# Nanobody swaps against a bacterial COQ10 START domain protein

The target was a bacterial coenzyme Q-binding protein COQ10 START domain-containing protein.

Target sequence: MSKVSISKTIDIPAKHFYAVVCDFEKYPEFISEITSAKTVSKKKEQVSFTLNLMKTFHYTLQFRTLENREVSWEMVESNLFKKNSGCWTLEPQNGKTKVTYTLDVEFGFFAPSMIVNAMVKKDMPRVVDRFETRSQALSKVK

Starting nanobody, numbered sequentially: QVQLVESGGGLVQPGRSLRLSCAASGYTSILLFTAWYRQAPGKQRELVASIFMFDVTAYADSVKGRFTISRDNGKNTVYLQMNSLKPEDTAVYYCNVGVDNYWGQGTQVTVSS

Structure prediction before any mutation:
């Protein structure tokens, strides 16, 4: 299984996008598939998510951050994923941000790696767009 | 309780078509990842076609261009359209819901003159 990445330059300062990504408990407000996000260890930055994809799944991620530059994670436990790690990398560019989103995902059920990679590649732009839209909405409120 | 019901098999002449259905009752994850397998007598079960969320599909080389996997979200059903059938397509066809590894009982497809 290889990592899959996409990049996009968005018209949002890195600080603002970073704040949205790190507000984990607010994810259900703009990611409809996530029905719950609860911090289970604030000291270790562990967050448990409930995911509804026609069935309810759970996963807990351990996050690491570099302020305004990077948010990465590794999986602690899940009933859907065998492996789930990833990274947001934020590069400021004259008031805009080049965002790189990287995923390394394996499911606990058998699926050929080629179809899993194709599904991930199809989904990743949609994820980036959701975080971009959320960041824009919060910037307009001031 | 989850039930997977395969249907649409039968005896057909070479060059004809069949459409298999896999319907789940009381269960919606059939739409997340579903695959069709087939097993001919004395042979190992082989993957024929799969459909994943966002309509991502994959096919065995032996069926590419002849078989099409699809789904109807409203009916919680996955289909396998089998065109230009050949005698080597003769097998029991099984539906598998990969998330929970549920299998149907299979439906027989026989292609002969």
């Amino acid at each position: 299984m290889s990592k899959v990445s996409i990049s996009k330059t968005i018209d949002i300062p890195a600080k603002h996008f970073y704040a949205v990504v790190c507000d984990f408990e607010k994810y259900p407000e703009f990611i409809s598939e996530i029905t719950s996000a609860k911090t289970v260890s604030k000291k270790k930055e562990q967050v448990s998510f409930t995911l509804n994809l026609m069935k309810t799944f759970h996963y807990t991620l351990q996050f690491r951050t570099l302020e305004n530059r990077e948010v990465s994670w590794e999986m602690v436990e899940s009933n859907l994923f065998k492996k789930n790690s990833g990274c947001w990398t934020l590069e400021p560019q004259n008031g805009k941000t080049k965002v790189t989103y990287t995923l390394d995902v394996e499911f606990g059920f058998f699926a050929p790696s080629m179809i899993v990679n194709a599904m991930v590649k199809k989904d990743m732009p949609r994820v980036v767009d959701r975080f971009e839209t959320r960041s824009q909405a919060l910037s307009k409120v001031k | 309780q989850v039930q997977l019901v395969e249907s649409g098999g039968g005896l057909v002449q070479p060059g004809r078509s069949l459409r298999l259905s896999c319907a789940a009752s009381g269960y919606t994850s059939i739409l997340l990842f579903t695959a069709w397998y087939r097993q001919a007598p004395g042979k190992q079960r082989e993957l024929v076609a799969s459909i994943f969320m966002f309509d991502v599909t994959a096919y065995a080389d032996s069926v590419k261009g002849r078989f099409t996997i699809s789904r109807d979200n409203g009916k919680n059903t996955v289909y396998l359209q089998m065109n230009s059938l050949k005698p080597e397509d003769t097998a029991v066809y099984y539906c598998n819901v990969g998330v929970d590894n549920y299998w149907g009982q299979g439906t027989q497809v026989t292609v002969s003159s």

Every structure and effect on binding described here was predicted by computation, not measured.

## Candidate 1

Swapping F to V at position 33, in the binder's CDR1, was computed to be about neutral. The ring had packed against target F109, A111 and I115, whereas valine missed I115. Elsewhere, binder L32, L47 and S50 gained packing against target F109, P112 and I115, respectively, while binder F54 lost target M119. These changes may have offset each other, and the starting design remained the parent.

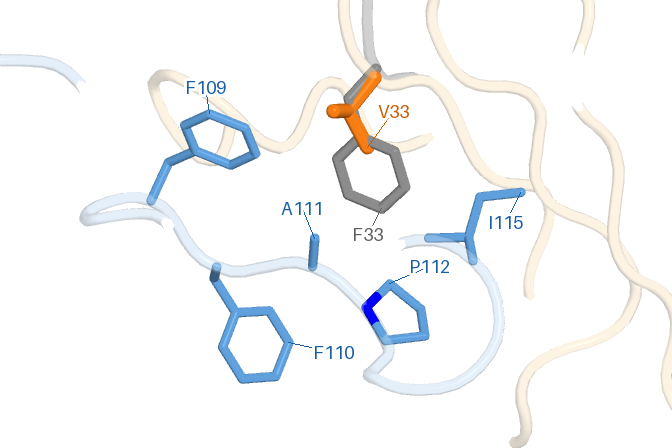
F to V at position 33 is shown near target F109, A111 and I115, with the old side chain gray, the new one orange and target residues blue. The close-ups each come from a single predicted structure, whose polar contacts are dashed; the description keeps to bonds found in a majority of the models.

## Candidate 2

Combining T to Y at position 28, F to S at position 54 and V to W at position 56 was inferior by the score. In the parent, CDR1 residue T28 hydrogen-bonded to the backbone of target M54, while F54 and V56 in CDR2 covered helical target residues including M119 and K122. The candidate could not be placed reliably. Lost aromatic packing or added bulk may have contributed.

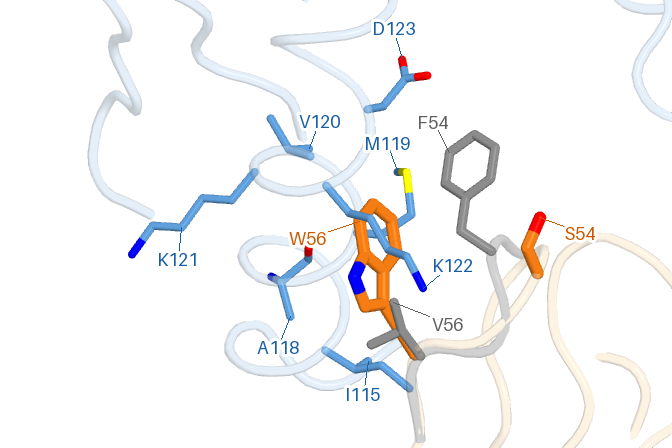
V to W at position 56 and F to S at position 54 are overlaid on the parent's pose, near target A118, M119 and K122.

## Candidate 3

The predicted effect of L to I at position 32 with V to F at position 99 was negative. Binder L32 had rested against target L53 and F57, and V99 in CDR3 against target F109. Both swaps preserved hydrophobic character, and without a dependable pose the contacts did not explain the decline.

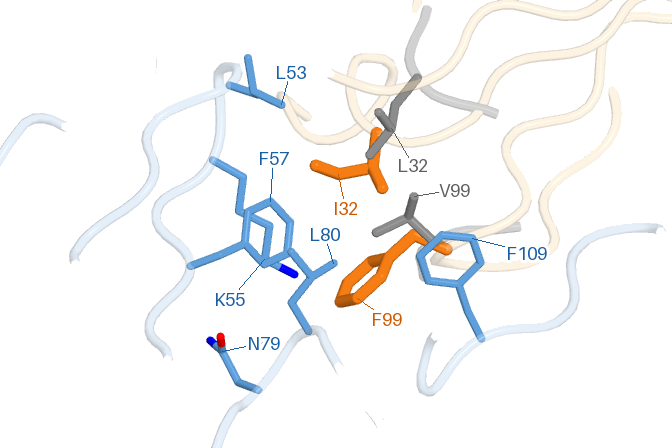
L to I at position 32 and V to F at position 99 appear with target L53, F57 and F109.

## Candidate 4

On its own, F to D at position 54 was predicted to destabilize the complex. The phenyl ring had lain against target M119, K122 and D123. Aspartate's placement was uncertain, but it removed a broad nonpolar surface and may have brought a negative charge close to target D123.

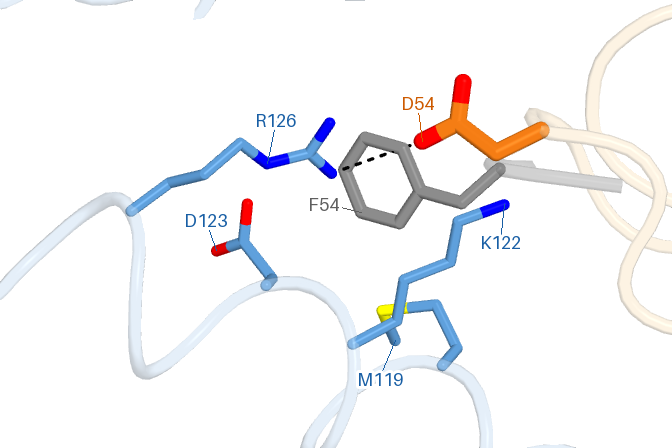
F to D at position 54 is shown beside target M119, K122, D123 and R126.

## Candidate 5

Together, L to V at position 31, S to T at position 50 and V to I at position 56 were computed to be unfavorable. Binder L31 had contacted target M54, binder S50 had grazed target I115, and binder V56 had sat against the target helix. No trustworthy pose emerged, leaving the cost of these conservative swaps unexplained.

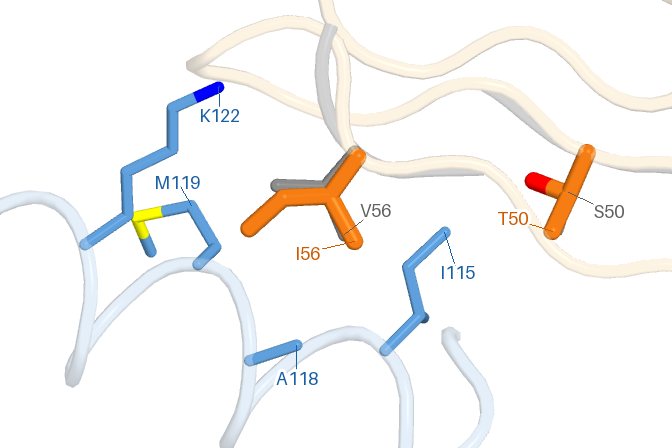
V to I at position 56 and S to T at position 50 are superimposed on the parent's pose, near target I115, A118 and M119.

## Candidate 6

The swap of F to L at position 33 was superior by the score, and this candidate became the parent. Like valine, leucine kept target F109 and A111, gave up target I115, and was accompanied by packing of framework L47 against target P112. In addition, binder A58 met target M114 and I115. Leucine may have been small enough to let neighboring residues approach while filling more space than valine.

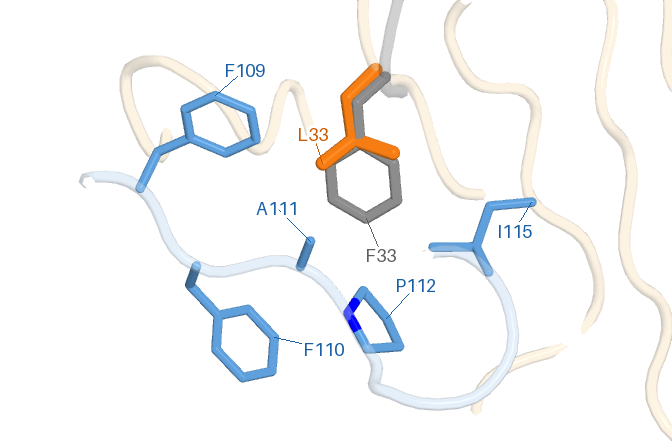
F to L at position 33 appears with target F109, A111, P112 and I115.

## Candidate 7

Pairing V to I at position 56 with A to L at position 58 had a strongly negative predicted effect. Both parent residues faced the target helix, with V56 against target I115, A118, M119 and K122, and A58 against target M114 and I115. The new binding geometry was unresolved, but enlarging both side chains plausibly crowded this surface.

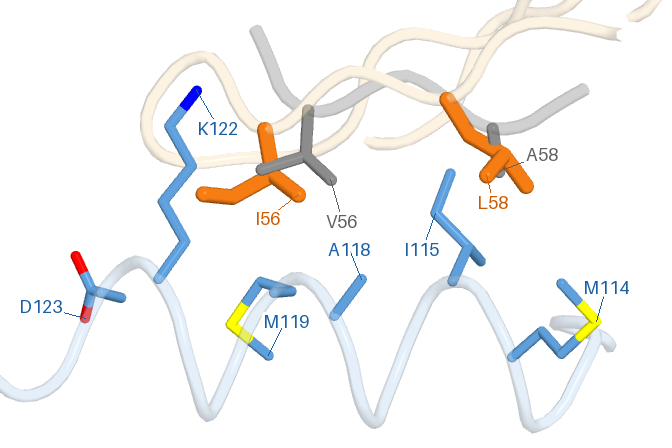
V to I at position 56 and A to L at position 58 are drawn with target M114, I115, A118 and M119.

## Candidate 8

The candidate with T to S at position 28, F to Y at position 52 and T to A at position 57 was far inferior by the score. In the parent, T28 made no persistent contact and T57 only brushed target I115, whereas F52 nestled among target F107, F109, I115, V116 and M119. Burying a hydroxyl there was a plausible cause, although that swap was not isolated and no reliable pose was obtained.

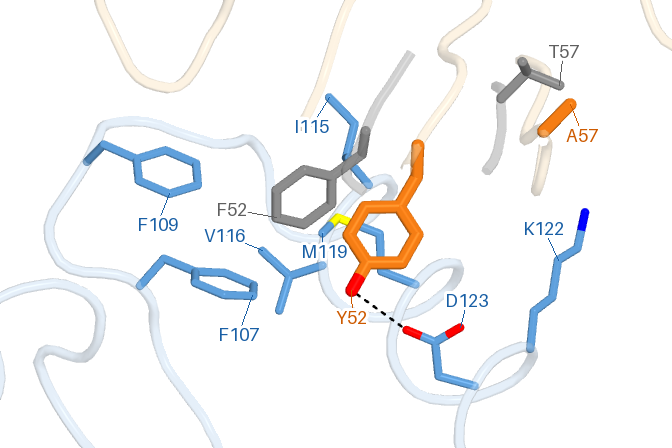
F to Y at position 52 and T to A at position 57 appear near target F107, F109, I115 and M119.

## Candidate 9

Swapping L to V at position 32 and M to F at position 53 was predicted to stabilize the complex, and both swaps were carried forward. Methionine had contacted target L53, F107 and M119; the ring kept L53 and F107 and reached target F57 and L80 instead of M119. Valine retained target F57 but relinquished L53 and F109, and binder S29 gained a hydrogen bond to target K55. The smaller residue may have made room for the ring in this hydrophobic patch, but neither swap was tested alone.

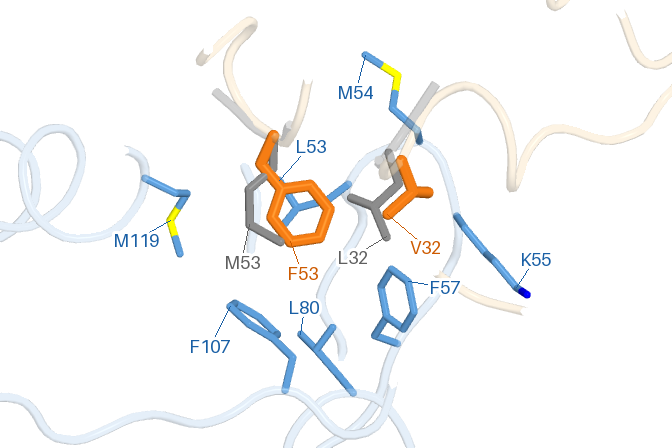
M to F at position 53 and L to V at position 32 are shown with target L53, F57, L80 and F107.

## Candidate 10

Changing L to K at position 33 was computed to be highly unfavorable. In this parent, leucine touched target F109, A111 and I115, of which lysine kept only F109. The binder shifted and, despite some new packing, lost the hydrogen bond from S29 to target K55 and the contacts of L47 with target P112 and M114. A charge was probably poorly accommodated on this nonpolar surface.

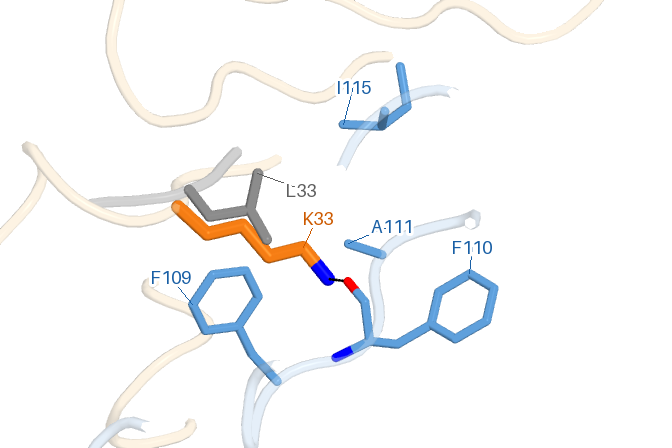
L to K at position 33 is drawn beside target F109, A111 and I115.

## Candidate 11

The swap of F to N at position 54 was predicted to destabilize the complex severely. Phenylalanine had packed against target E33, L53, D123 and R126, with its backbone hydrogen-bonded to target K122. Asparagine only skimmed target M119 and D123, and binder F53 lost target F107. Since a neutral replacement also fared poorly, loss of the ring probably mattered for aspartate too.

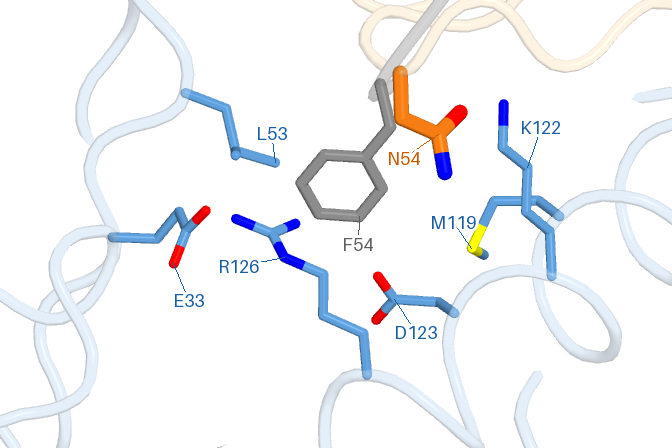
F to N at position 54 appears among target E33, L53, M119, D123 and R126.

## Candidate 12

The combination of V to D at position 56 and A to F at position 58 was far inferior by the score. Valine had covered target A118, M119 and K122, and alanine had fitted against target M114 and I115. No convincing pose was found. Burial of a carboxylate, crowding by the ring, or both could have been responsible.

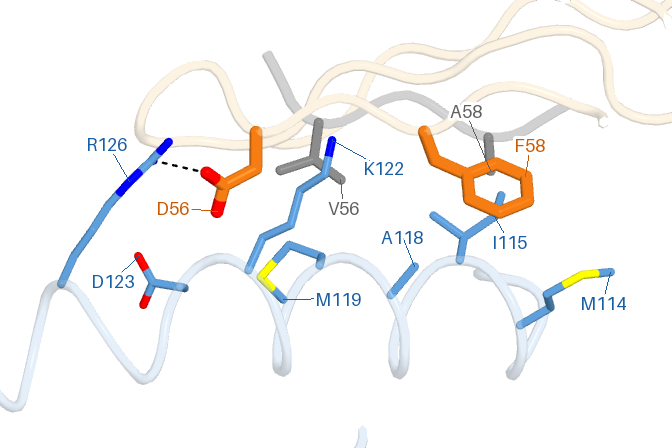
V to D at position 56 and A to F at position 58 are shown near target M114, I115, M119 and K122.

## Candidate 13

The predicted effect of S to G at position 29, F to Y at position 54 and V to Y at position 99 was positive, and all three entered the parent. Glycine gave up the hydrogen bond to target K55. Binder Y54 preserved aromatic packing and the backbone bond to target K122, adding hydrogen bonds to target D123 and R126. Binder Y99 kept target F109 and extended to K55 and F57. Nearby, binder I30 and F53 met target M54, and binder V32 met target K55. Tyrosine seemed suited to these mixed nonpolar and charged surfaces, although individual contributions were not separated.

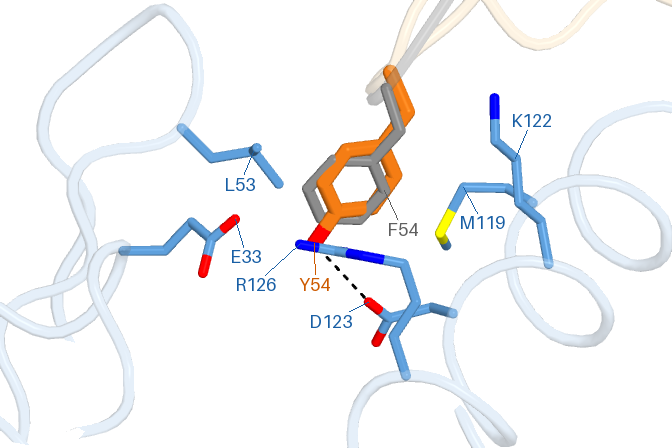
F to Y at position 54 is drawn with target L53, K122, D123 and R126.

## Candidate 14

Swapping F to N at position 52 was computed to be very unfavorable. The ring had bridged target F107 and F109 and the target's helical I115 and M119. Asparagine's contacts could not be established, but a small polar amide was unlikely to replace that hydrophobic packing.

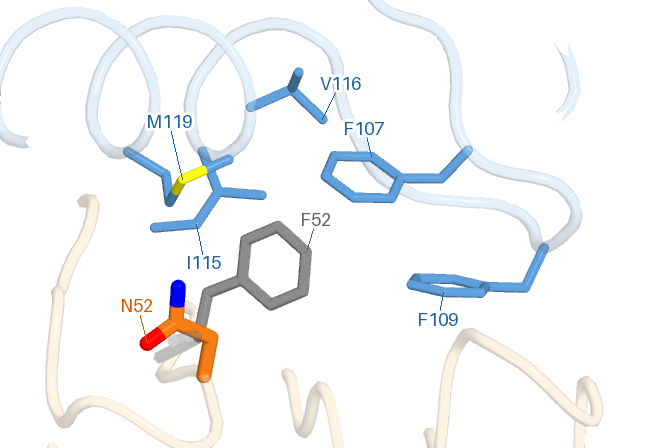
F to N at position 52 is overlaid on the parent's pose, among target F107, F109, I115 and M119.

## Candidate 15

The swap of I to D at position 30 was computed to be favorable and was retained. Both side chains packed against target M54, while binder Y54 exchanged its hydrogen bond to target D123 for one to target E33. Aspartate might have complemented nearby target K55, but no salt bridge appeared, and the contacts did not clearly explain the gain.

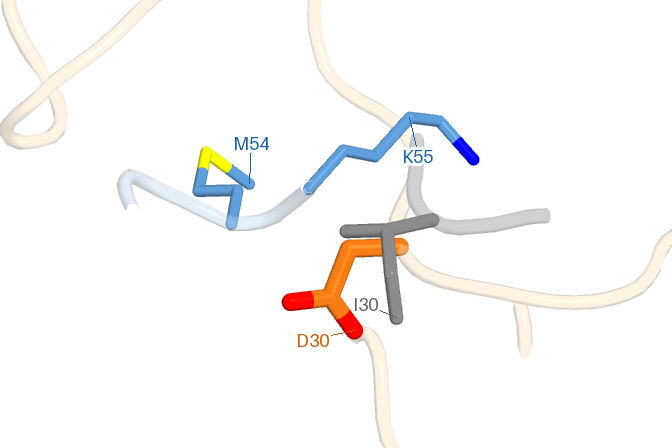
I to D at position 30 appears beside target M54 and K55.

## Final design and target preferences

Candidate 15 was the best design overall, far superior to the start by the score, and its interface was predicted with confidence.

Final sequence: QVQLVESGGGLVQPGRSLRLSCAASGYTGDLVLTAWYRQAPGKQRELVASIFFYDVTAYADSVKGRFTISRDNGKNTVYLQMNSLKPEDTAVYYCNVGYDNYWGQGTQVTVSS

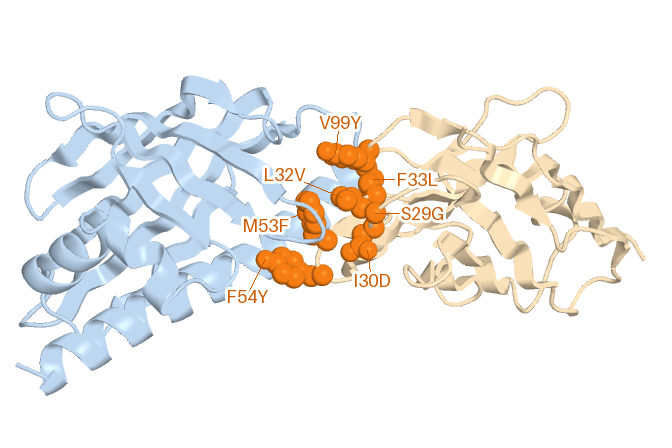
The final complex is shown with the target pale blue, the binder pale orange and side chains that differ from the start as orange spheres.

The predictions favored an aromatic core in CDR2. Binder F52 lay among target F107, F109, I115 and M119, and binder F53 against target L53, M54, F57 and L80. At the charged edge, binder Y54 combined ring packing with hydrogen bonds to target E33 and R126.

Around this core, they favored a medium aliphatic residue, L33, against target F109 and A111, and compact V56 and A58 along the target helix. Binder Y99 spanned target K55, F57 and F109, although it, like G29, V32, F53 and Y54, was supported only in combination. Aspartate was favored on its own at position 30.

The predictions argued against small polar replacements for the rings at positions 52 and 54, and against lysine at position 33. Less directly, the combined swaps cautioned against a hydroxyl at position 52, charge at position 56, and extra bulk at positions 56 and 58.